Target, a Brevundimonas RelE/ParE family toxin from a type II toxin-antitoxin system: MEIASIRHKALRQFAETGRSKGLPAALVGRLTNILAYIDAIATEDELLFPPNFGAHRLTGDRAGVWSLVLTRNWRLTFRVTPDLEIEDMDLEDYH

Starting antibody Fv: VH: QVQLQESGPGLVAPSQSLSITCTVSGFKLFLYRLNWVRQPPGKGLEWLGMIGMLDITTYNSALKSRLSISKDNSKSQVFLKMNSLHTDDTARYYCARDKHGRFDYWGQGTTVTVSS VL: DIVLTQSPASLSASVGETVTITCRASGNINNYLAWYQQKQGKSPQLLVYYADKLADGVPSRFSGSGSGTQYSLKINSLQPDDFGSYYCQHQNGFTVTFGGGTKLEIK

Predicted complex (target, then binder):
Amino acid sequence: MEIASIRHKALRQFAETGRSKGLPAALVGRLTNILAYIDAIATEDELLFPPNFGAHRLTGDRAGVWSLVLTRNWRLTFRVTPDLEIEDMDLEDYH
Amino acid sequence: QVQLQESGPGLVAPSQSLSITCTVSGFKLFLYRLNWVRQPPGKGLEWLGMIGMLDITTYNSALKSRLSISKDNSKSQVFLKMNSLHTDDTARYYCARDKHGRFDYWGQGTTVTVSS
Amino acid sequence: DIVLTQSPASLSASVGETVTITCRASGNINNYLAWYQQKQGKSPQLLVYYADKLADGVPSRFSGSGSGTQYSLKINSLQPDDFGSYYCQHQNGFTVTFGGGTKLEIK
């Protein structure tokens, strides 16, 4: 699926250049694997196939937002458009 | 406006290497996969390979040993290198933007002739 | 790897006729099939994606259909501007393949 926009500045720089400055070092390997997988898949349902991603949609005032588990305290979040583009990709700290 | 333009050497001798540059505009290169496709004179389309996020590449298995794809996101350029050329590599070479399993924008292509 | 077999390899038809081009996959491709038109001396142009979705600006006289391993492109009311070559294409997340092409000549 195409990633149309990345909200998080350090994550956008990582995707663009491979530079990981501004990202927690513990996240870099997992972000690489998740971004490569997302880039390669064709359908929204494929987000659910890796059981270790913990992928699910949020509820309440964030209904429709996808959340993937990076670590116990960190999430990767984004929307999927009707045209199967990923928008507003962000990195969230759940401390 | 989305645009792609290929630039290549035109004529190359056998056993040498081919280098082609695809220059893109109207979109952020790092967000998309870019594909290389060639077409020999009077023949069909042949996919060569692609490059995506974090410079992850995949190649046509029959050609993989001779191909290298790279890019420079800051220059909006994608590069194709093919080693050990022979006359069967004579073709028009295209780059194409990949939108979820569909190539929605193509360059005009550049013709490469492999001849003595 | 998936192999795509197009048929016919070439065909001739008159303006106003309806033609159908077929694409057979060597395994189930779950509708991940696109169709491209290539006019003489031009770059390919996307016509259909996901088996039956028309790309923006494509006339409704073009239609795609099929499922599993069998797919078709239909051109109703053939126009002089429709001559050229047609290619089917499949992509999974890692590899791309094209059919051998169909050359459409207008009588």

The site combined a partly hydrophobic helical patch (F14, A15, L35, A36, A40) with the acidic residues E2, D39 and E85. Target residues carry no prefix here, while H: and L: mark the antibody's heavy and light chains, each numbered sequentially. At the start, CDR-H2 covered much of the helical patch, CDR-H1 reached from the target's N-terminus to E16 and D39, CDR-H3 met E2, L84 and E85, and the light chain touched A40, A42 and T43. All structures and binding effects described were inferred by computation, not observed.

## Round 1: three heavy-chain loops

H:R33->N/H:I56->Y/H:H100->Y ranked lower than the starting design and was dropped. H:R33 had rested against D39, H:I56 against A36, and H:H100 against M1, E2 and L84. The variant could not be placed reliably on the target, and no single mutation could be blamed.

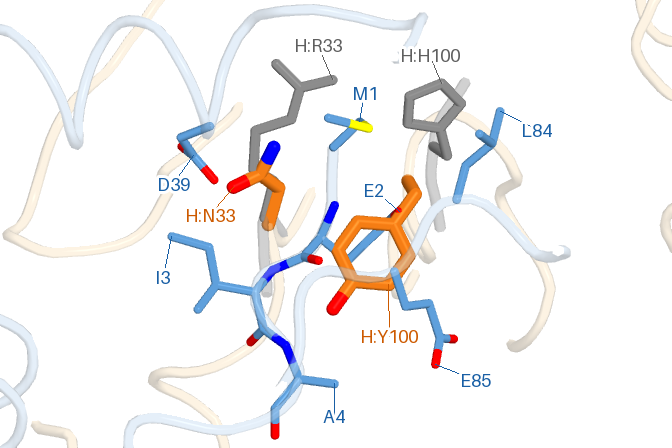
H:H100->Y and H:R33->N laid onto the earlier pose near E2, D39 and L84, with old side chains gray, new ones orange and target residues blue. Here and below, any dashes link polar atoms that lie close in one sampled model; only those that persist from model to model count as bonds in the text.

## Round 2: valine in CDR-H3

H:H100->V reduced predicted binding, so the starting design stayed. Histidine's contacts with M1, E2 and L84 gave way to an uncertain pose. A short, branched side chain with no polar group may be poorly matched to this partly polar edge of the site.

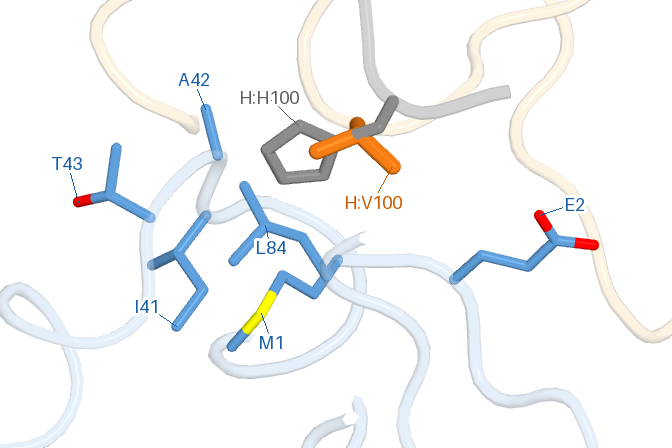
H:H100->V beside target M1, E2 and L84.

## Round 3: methionine in CDR-L3

L:G93->M ranked far higher and became the best design so far. Glycine had only grazed A40, whereas methionine lay against both Y37 and A40. Its flexible, nonpolar side chain probably covered helical surface that glycine left open, outweighing the loss of the neighbouring contact between L:F94 and A40.

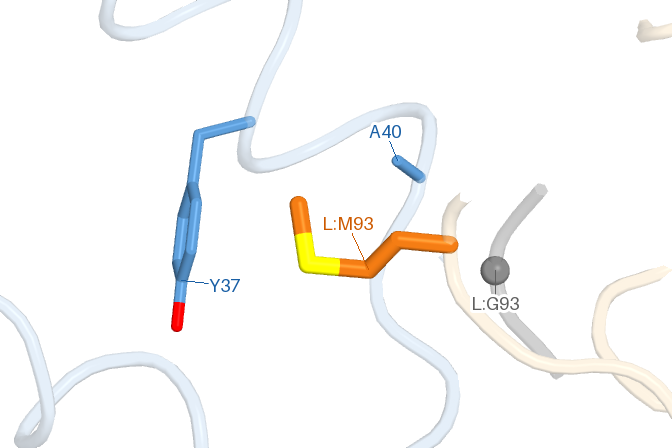
L:G93->M with target Y37 and A40.

## Round 4: isoleucine in CDR-H2

The modelled interface improved with H:M53->I, which was carried forward. Isoleucine kept the packing against L35 and D39 and the backbone hydrogen bond to D39, while exchanging I3 for A15. Elsewhere, H:H100 gained a backbone hydrogen bond to E2. The more compact, less flexible side chain may have seated the loop better against the helices.

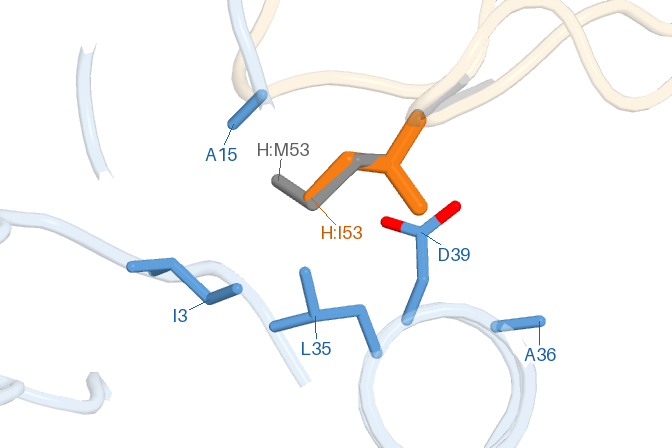
H:M53->I among target I3, A15, L35 and D39.

## Round 5: tyrosine in CDR-H3

H:K99->Y greatly underperformed in silico and was discarded. Lysine had packed against E2 and formed a salt bridge with E85. Tyrosine held no lasting target contact, and the antibody adopted a different pose, suggesting that a positive charge between these two glutamates helped to orient it.

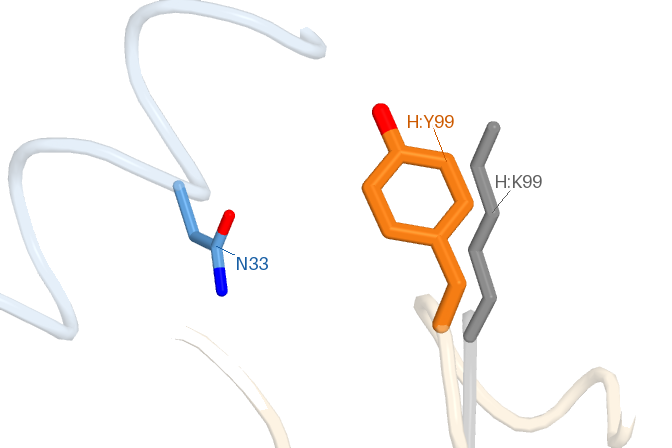
H:K99->Y with target N33, the old binder laid onto the new pose.

## Round 6: glutamine in CDR-H3

H:H100->Q ranked lower than the best design so far and was not adopted in this round. Glutamine reproduced histidine's hydrogen bonds to E2 and to the backbone of D83 and L84, along with its packing, and H:R33 gained a bond to the D39 backbone. These contacts do not explain the decline.

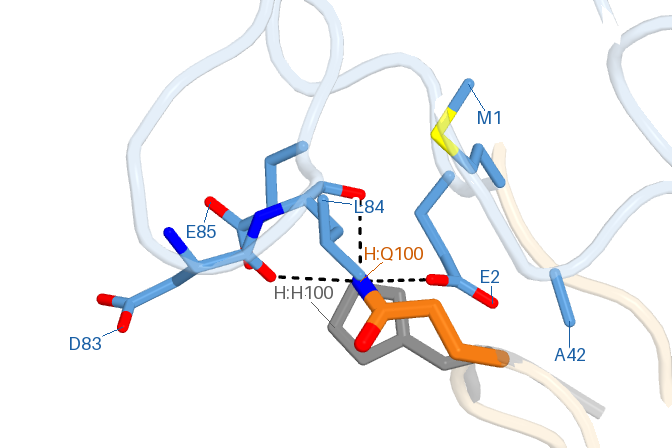
H:H100->Q near target E2, D83 and L84.

## Round 7: both chains

H:I53->L/H:H100->Q/L:M93->G was predicted to diminish binding sharply and was rejected. The two heavy-chain replacements preserved their predecessors' contacts, but L:G93 lost Y37 and only brushed A40. That loss was a plausible contributor given round 3, although glutamine had also carried a cost when tried alone.

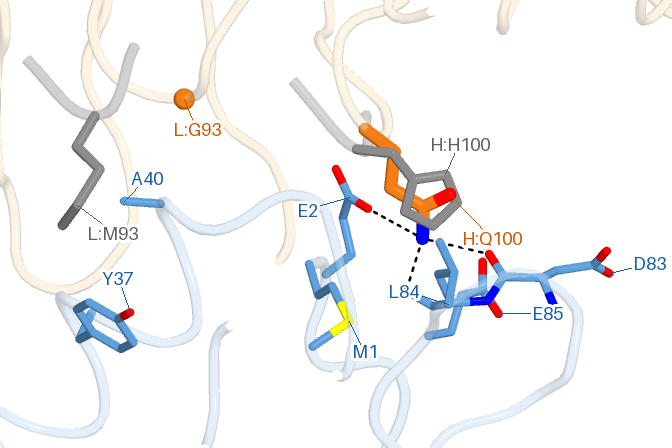
H:H100->Q and L:M93->G with target E2, Y37, A40 and L84.

## Round 8: tryptophan in CDR-H3

With H:H100->W the design ranked far lower, and histidine stayed. No dependable pose replaced the network of hydrogen bonds to E2, D83 and L84. The indole ring was perhaps too bulky to approach the target backbone as histidine had.

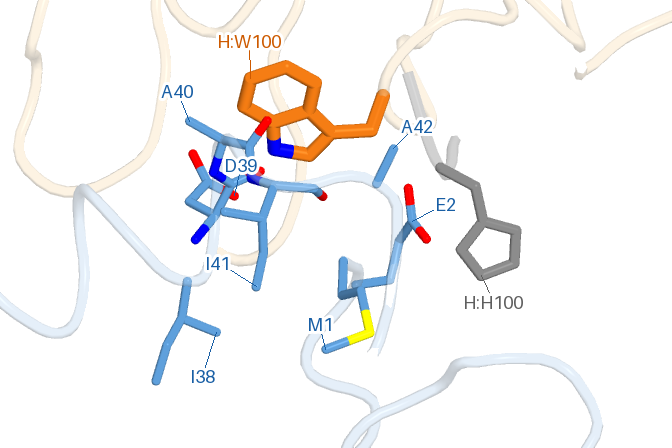
H:H100->W laid onto the earlier pose, with target M1, E2 and I38 through A42.

## Round 9: CDR-H1 and CDR-H3

H:R33->K/H:H100->Q/H:G101->Q outperformed the best design so far in silico, and all three mutations were kept. H:K33 retained arginine's contact with D39 and added a hydrogen bond to its backbone. H:Q100 still bonded to E2, D83 and L84, though with less packing than histidine. Where H:G101 had made no stable contact, H:Q101 bonded to the A40 backbone and lay against A42.

Since H:H100->Q alone had ranked lower, the gain probably came from one or both of its partners, or from the combination. Lysine and glutamine both carry hydrogen-bond donors on flexible arms, which suits exposed backbone carbonyls near the end of a helix.

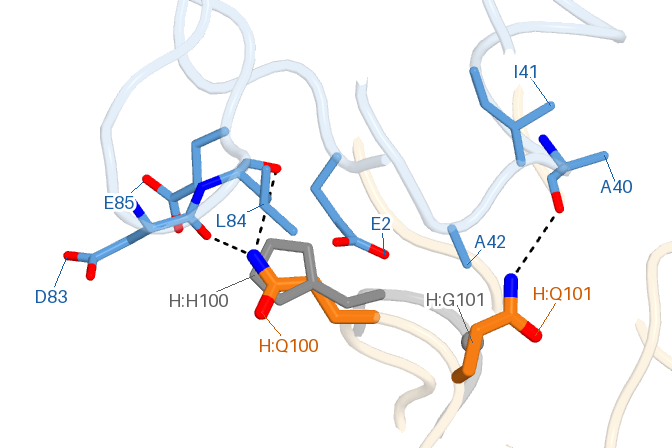
H:H100->Q and H:G101->Q with target E2, A40, A42, D83 and L84.

## Round 10: across the heavy chain

The modelled interface deteriorated severely with H:L34->I/H:G52->A/H:K99->Y, and none was retained. Position H:34 stayed out of contact, and H:52 still only skimmed D39. H:Y99 touched E2 and E85, but a neutral hydrogen bond replaced the salt bridge. H:I53 also lost its backbone bond to D39, and H:Q101 its contact with A42, so the cost may have had several sources.

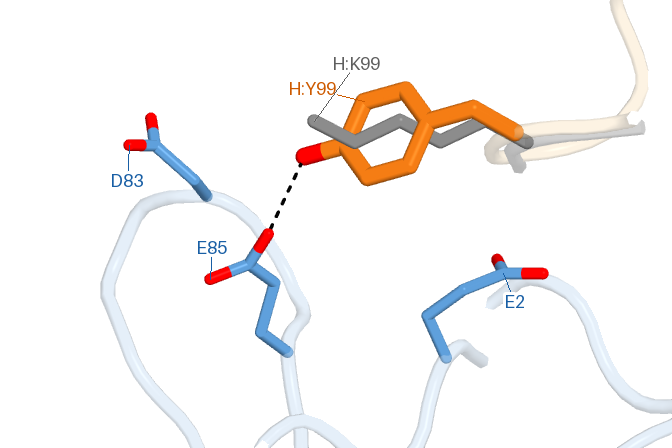
H:K99->Y beside target E2, D83 and E85.

## Round 11: CDR-H2 and CDR-H3

H:I53->L/H:K99->Y/H:F103->L ranked far lower and was set aside. H:L53 held L35 and D39 but lost A15, and tyrosine again traded the E85 salt bridge for a hydrogen bond. Neither residue at H:103 engaged the target steadily. The missing charge was a likely factor, though this round did not isolate it.

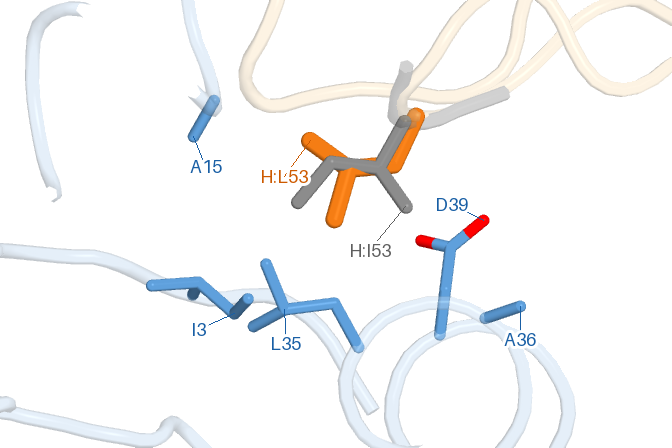
H:I53->L near target A15, L35 and D39.

## Round 12: alanine in CDR-H2

On its own, H:G52->A reduced predicted binding, so glycine remained. Either residue made only glancing contact with D39, but the adjacent H:I53 lost its packing against L35 and its backbone bond to D39. The added methyl group may have shifted the loop, through crowding or a narrower range of backbone angles.

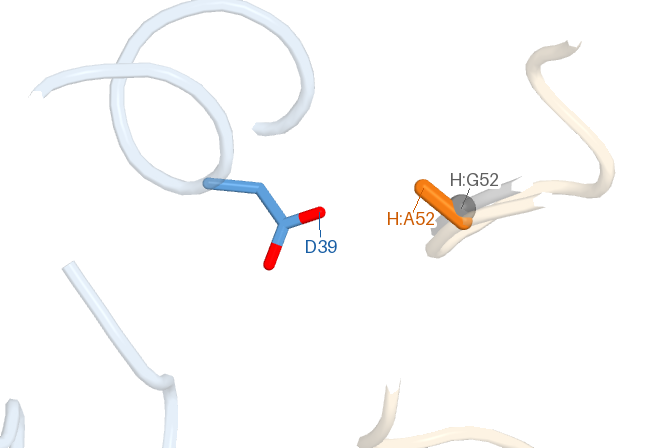
H:G52->A next to target D39.

## Round 13: two isomer swaps and a tyrosine

H:L34->I/H:I53->L/H:K99->Y underperformed by a wide margin in silico and was dropped. Position H:34 remained away from the target, H:L53 matched isoleucine's contacts this time, and H:Q100 gained packing against L84. The evident loss was the E85 salt bridge, again reduced to a hydrogen bond, although effects of the other two mutations could not be excluded.

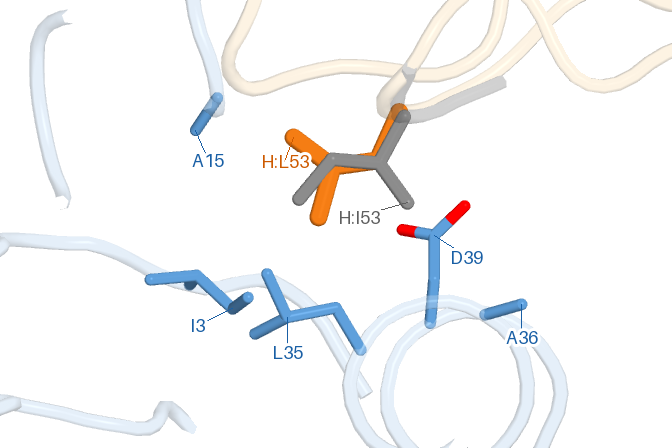
H:I53->L with target I3, A15, L35, A36 and D39.

## Round 14: phenylalanine in CDR-H3

H:Q100->F was predicted to diminish binding greatly and was not kept. Glutamine had bonded to E2 and the backbone of D83 and L84, while the variant had no well-defined placement. Phenylalanine offers no side-chain donor, and together with valine and tryptophan it suggested that this position needs both polarity and modest size.

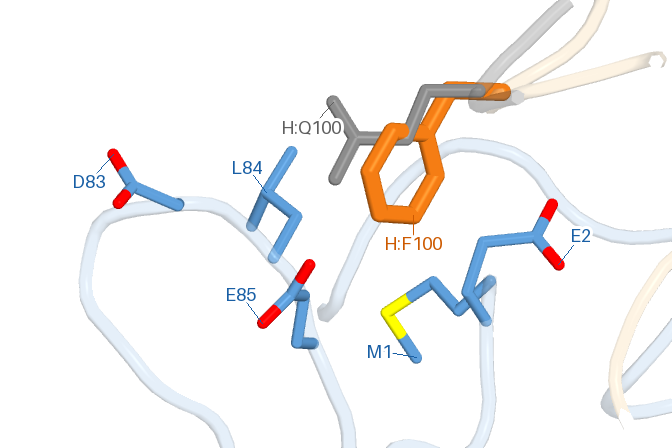
H:Q100->F near target E2, D83 and L84.

## Round 15: serine in CDR-H2

H:L54->S ranked far lower, leaving leucine in place. Leucine had nestled among F14, A15, T32 and L35, and with serine the complex could not be modelled with confidence. A small hydroxyl side chain presumably left this largely hydrophobic patch unfilled.

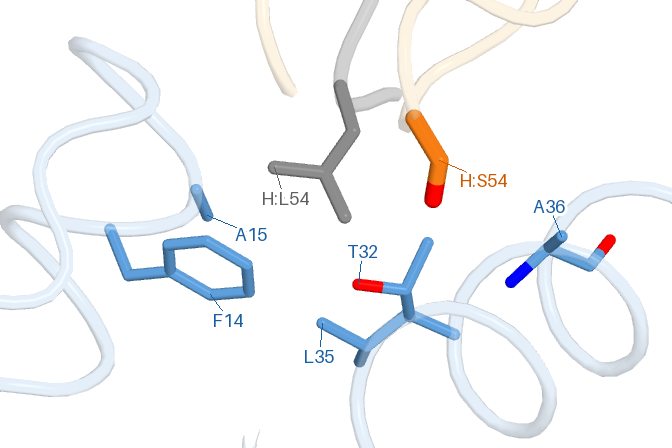
H:L54->S laid onto the earlier pose, with target F14, A15, T32 and L35.

## Round 16: glutamate in CDR-L3

Predicted binding was much reduced by L:M93->E, which was rejected. Methionine had covered Y37 and A40, but the glutamate variant found no reliable pose. A carboxylate is costly to bury against nonpolar surface, and the nearby E46 may also have repelled it.

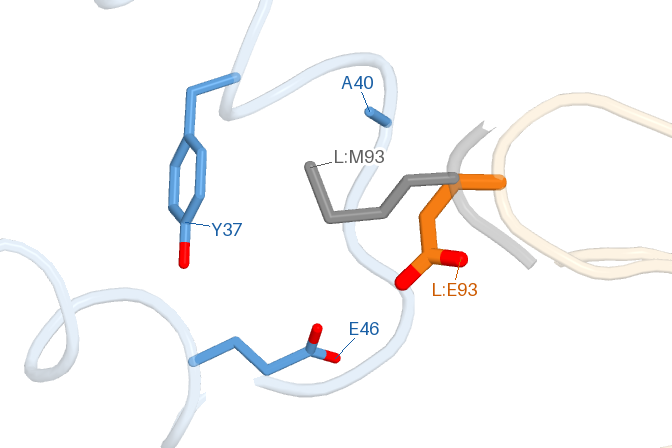
L:M93->E with target Y37, A40 and E46.

## Round 17: CDR-H3 and CDR-L3

H:K99->Y/H:Q100->N/L:M93->G ranked lower and was not carried forward. Tyrosine replaced the E85 salt bridge with a hydrogen bond, asparagine bonded to the backbone of E2, D83 and L84, and glycine gave up Y37 and most contact with A40. Meanwhile, L:F94 regained A40 and H:L31 reached I6. These gains may have softened the loss, but the contacts do not settle why it was smaller than in the other H:Y99 variants.

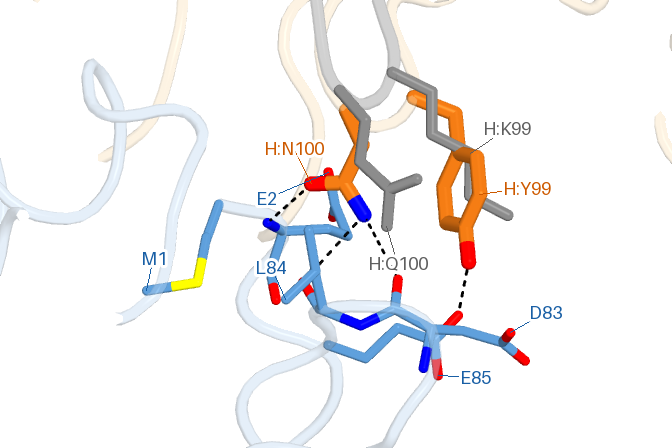
H:Q100->N and H:K99->Y beside target E2, D83, L84 and E85.

## Round 18: tryptophan in CDR-H1

H:F30->W left predicted binding essentially unchanged, and phenylalanine was retained. Tryptophan kept A15 and E16 and added I6, while new hydrogen bonds joined H:Q100 to E2 and L:Y32 to E46. However, H:L31 lost packing against I3, H:I53 against A15, and H:K99 against E2. The gains and losses appeared to cancel.

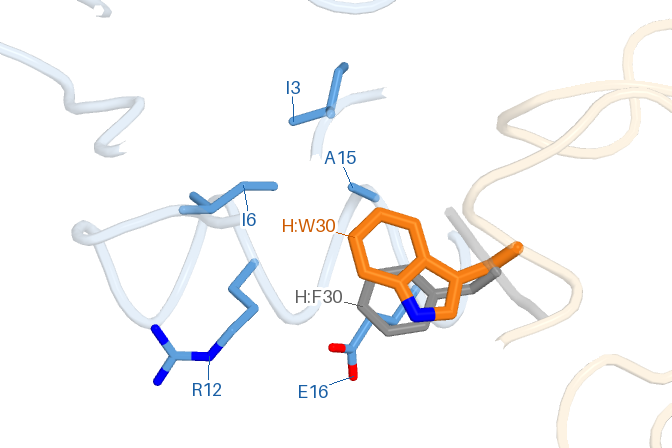
H:F30->W with target I6, R12, A15 and E16.

## The best design and what the target favors

The best design overall came from round 9: VH: QVQLQESGPGLVAPSQSLSITCTVSGFKLFLYKLNWVRQPPGKGLEWLGMIGILDITTYNSALKSRLSISKDNSKSQVFLKMNSLHTDDTARYYCARDKQQRFDYWGQGTTVTVSS VL: DIVLTQSPASLSASVGETVTITCRASGNINNYLAWYQQKQGKSPQLLVYYADKLADGVPSRFSGSGSGTQYSLKINSLQPDDFGSYYCQHQNMFTVTFGGGTKLEIK

It carried H:R33->K/H:M53->I/H:H100->Q/H:G101->Q/L:G93->M, ranked far higher than the start, and had a confidently predicted interface.

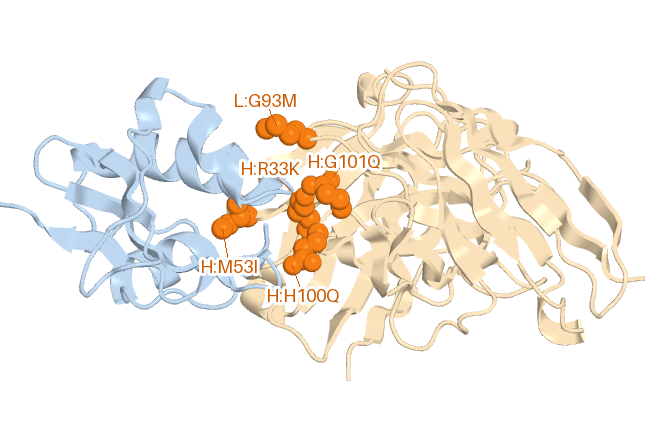
The final complex, with the target pale blue, the binder pale orange and side chains that differ from the start as orange spheres.

The predictions favor nonpolar side chains over the target's helices: leucine at H:54 against F14, A15, T32 and L35, isoleucine at H:53 beside it, and methionine at L:93 over Y37 and A40. They disfavor serine at H:54 and glycine or glutamate at L:93. Glycine is preferred to alanine at H:52, apparently because it preserves the neighbouring backbone bond to D39. Leucine at H:53 was tested only in combinations, so its own effect remains unknown, while H:30 accepts either phenylalanine or tryptophan.

Along the polar edge, the predictions favor a positive charge and well-placed hydrogen-bond donors. Lysine at H:99 pairs with E85, and every variant with tyrosine there ranked lower. At H:100, histidine or glutamine reaches E2 and the backbone of D83 and L84, with histidine ahead in the direct comparison, whereas valine, phenylalanine and tryptophan are best avoided. Lysine at H:33 and glutamine at H:101, bonding to the backbone of D39 and A40, are favored as a set with H:Q100.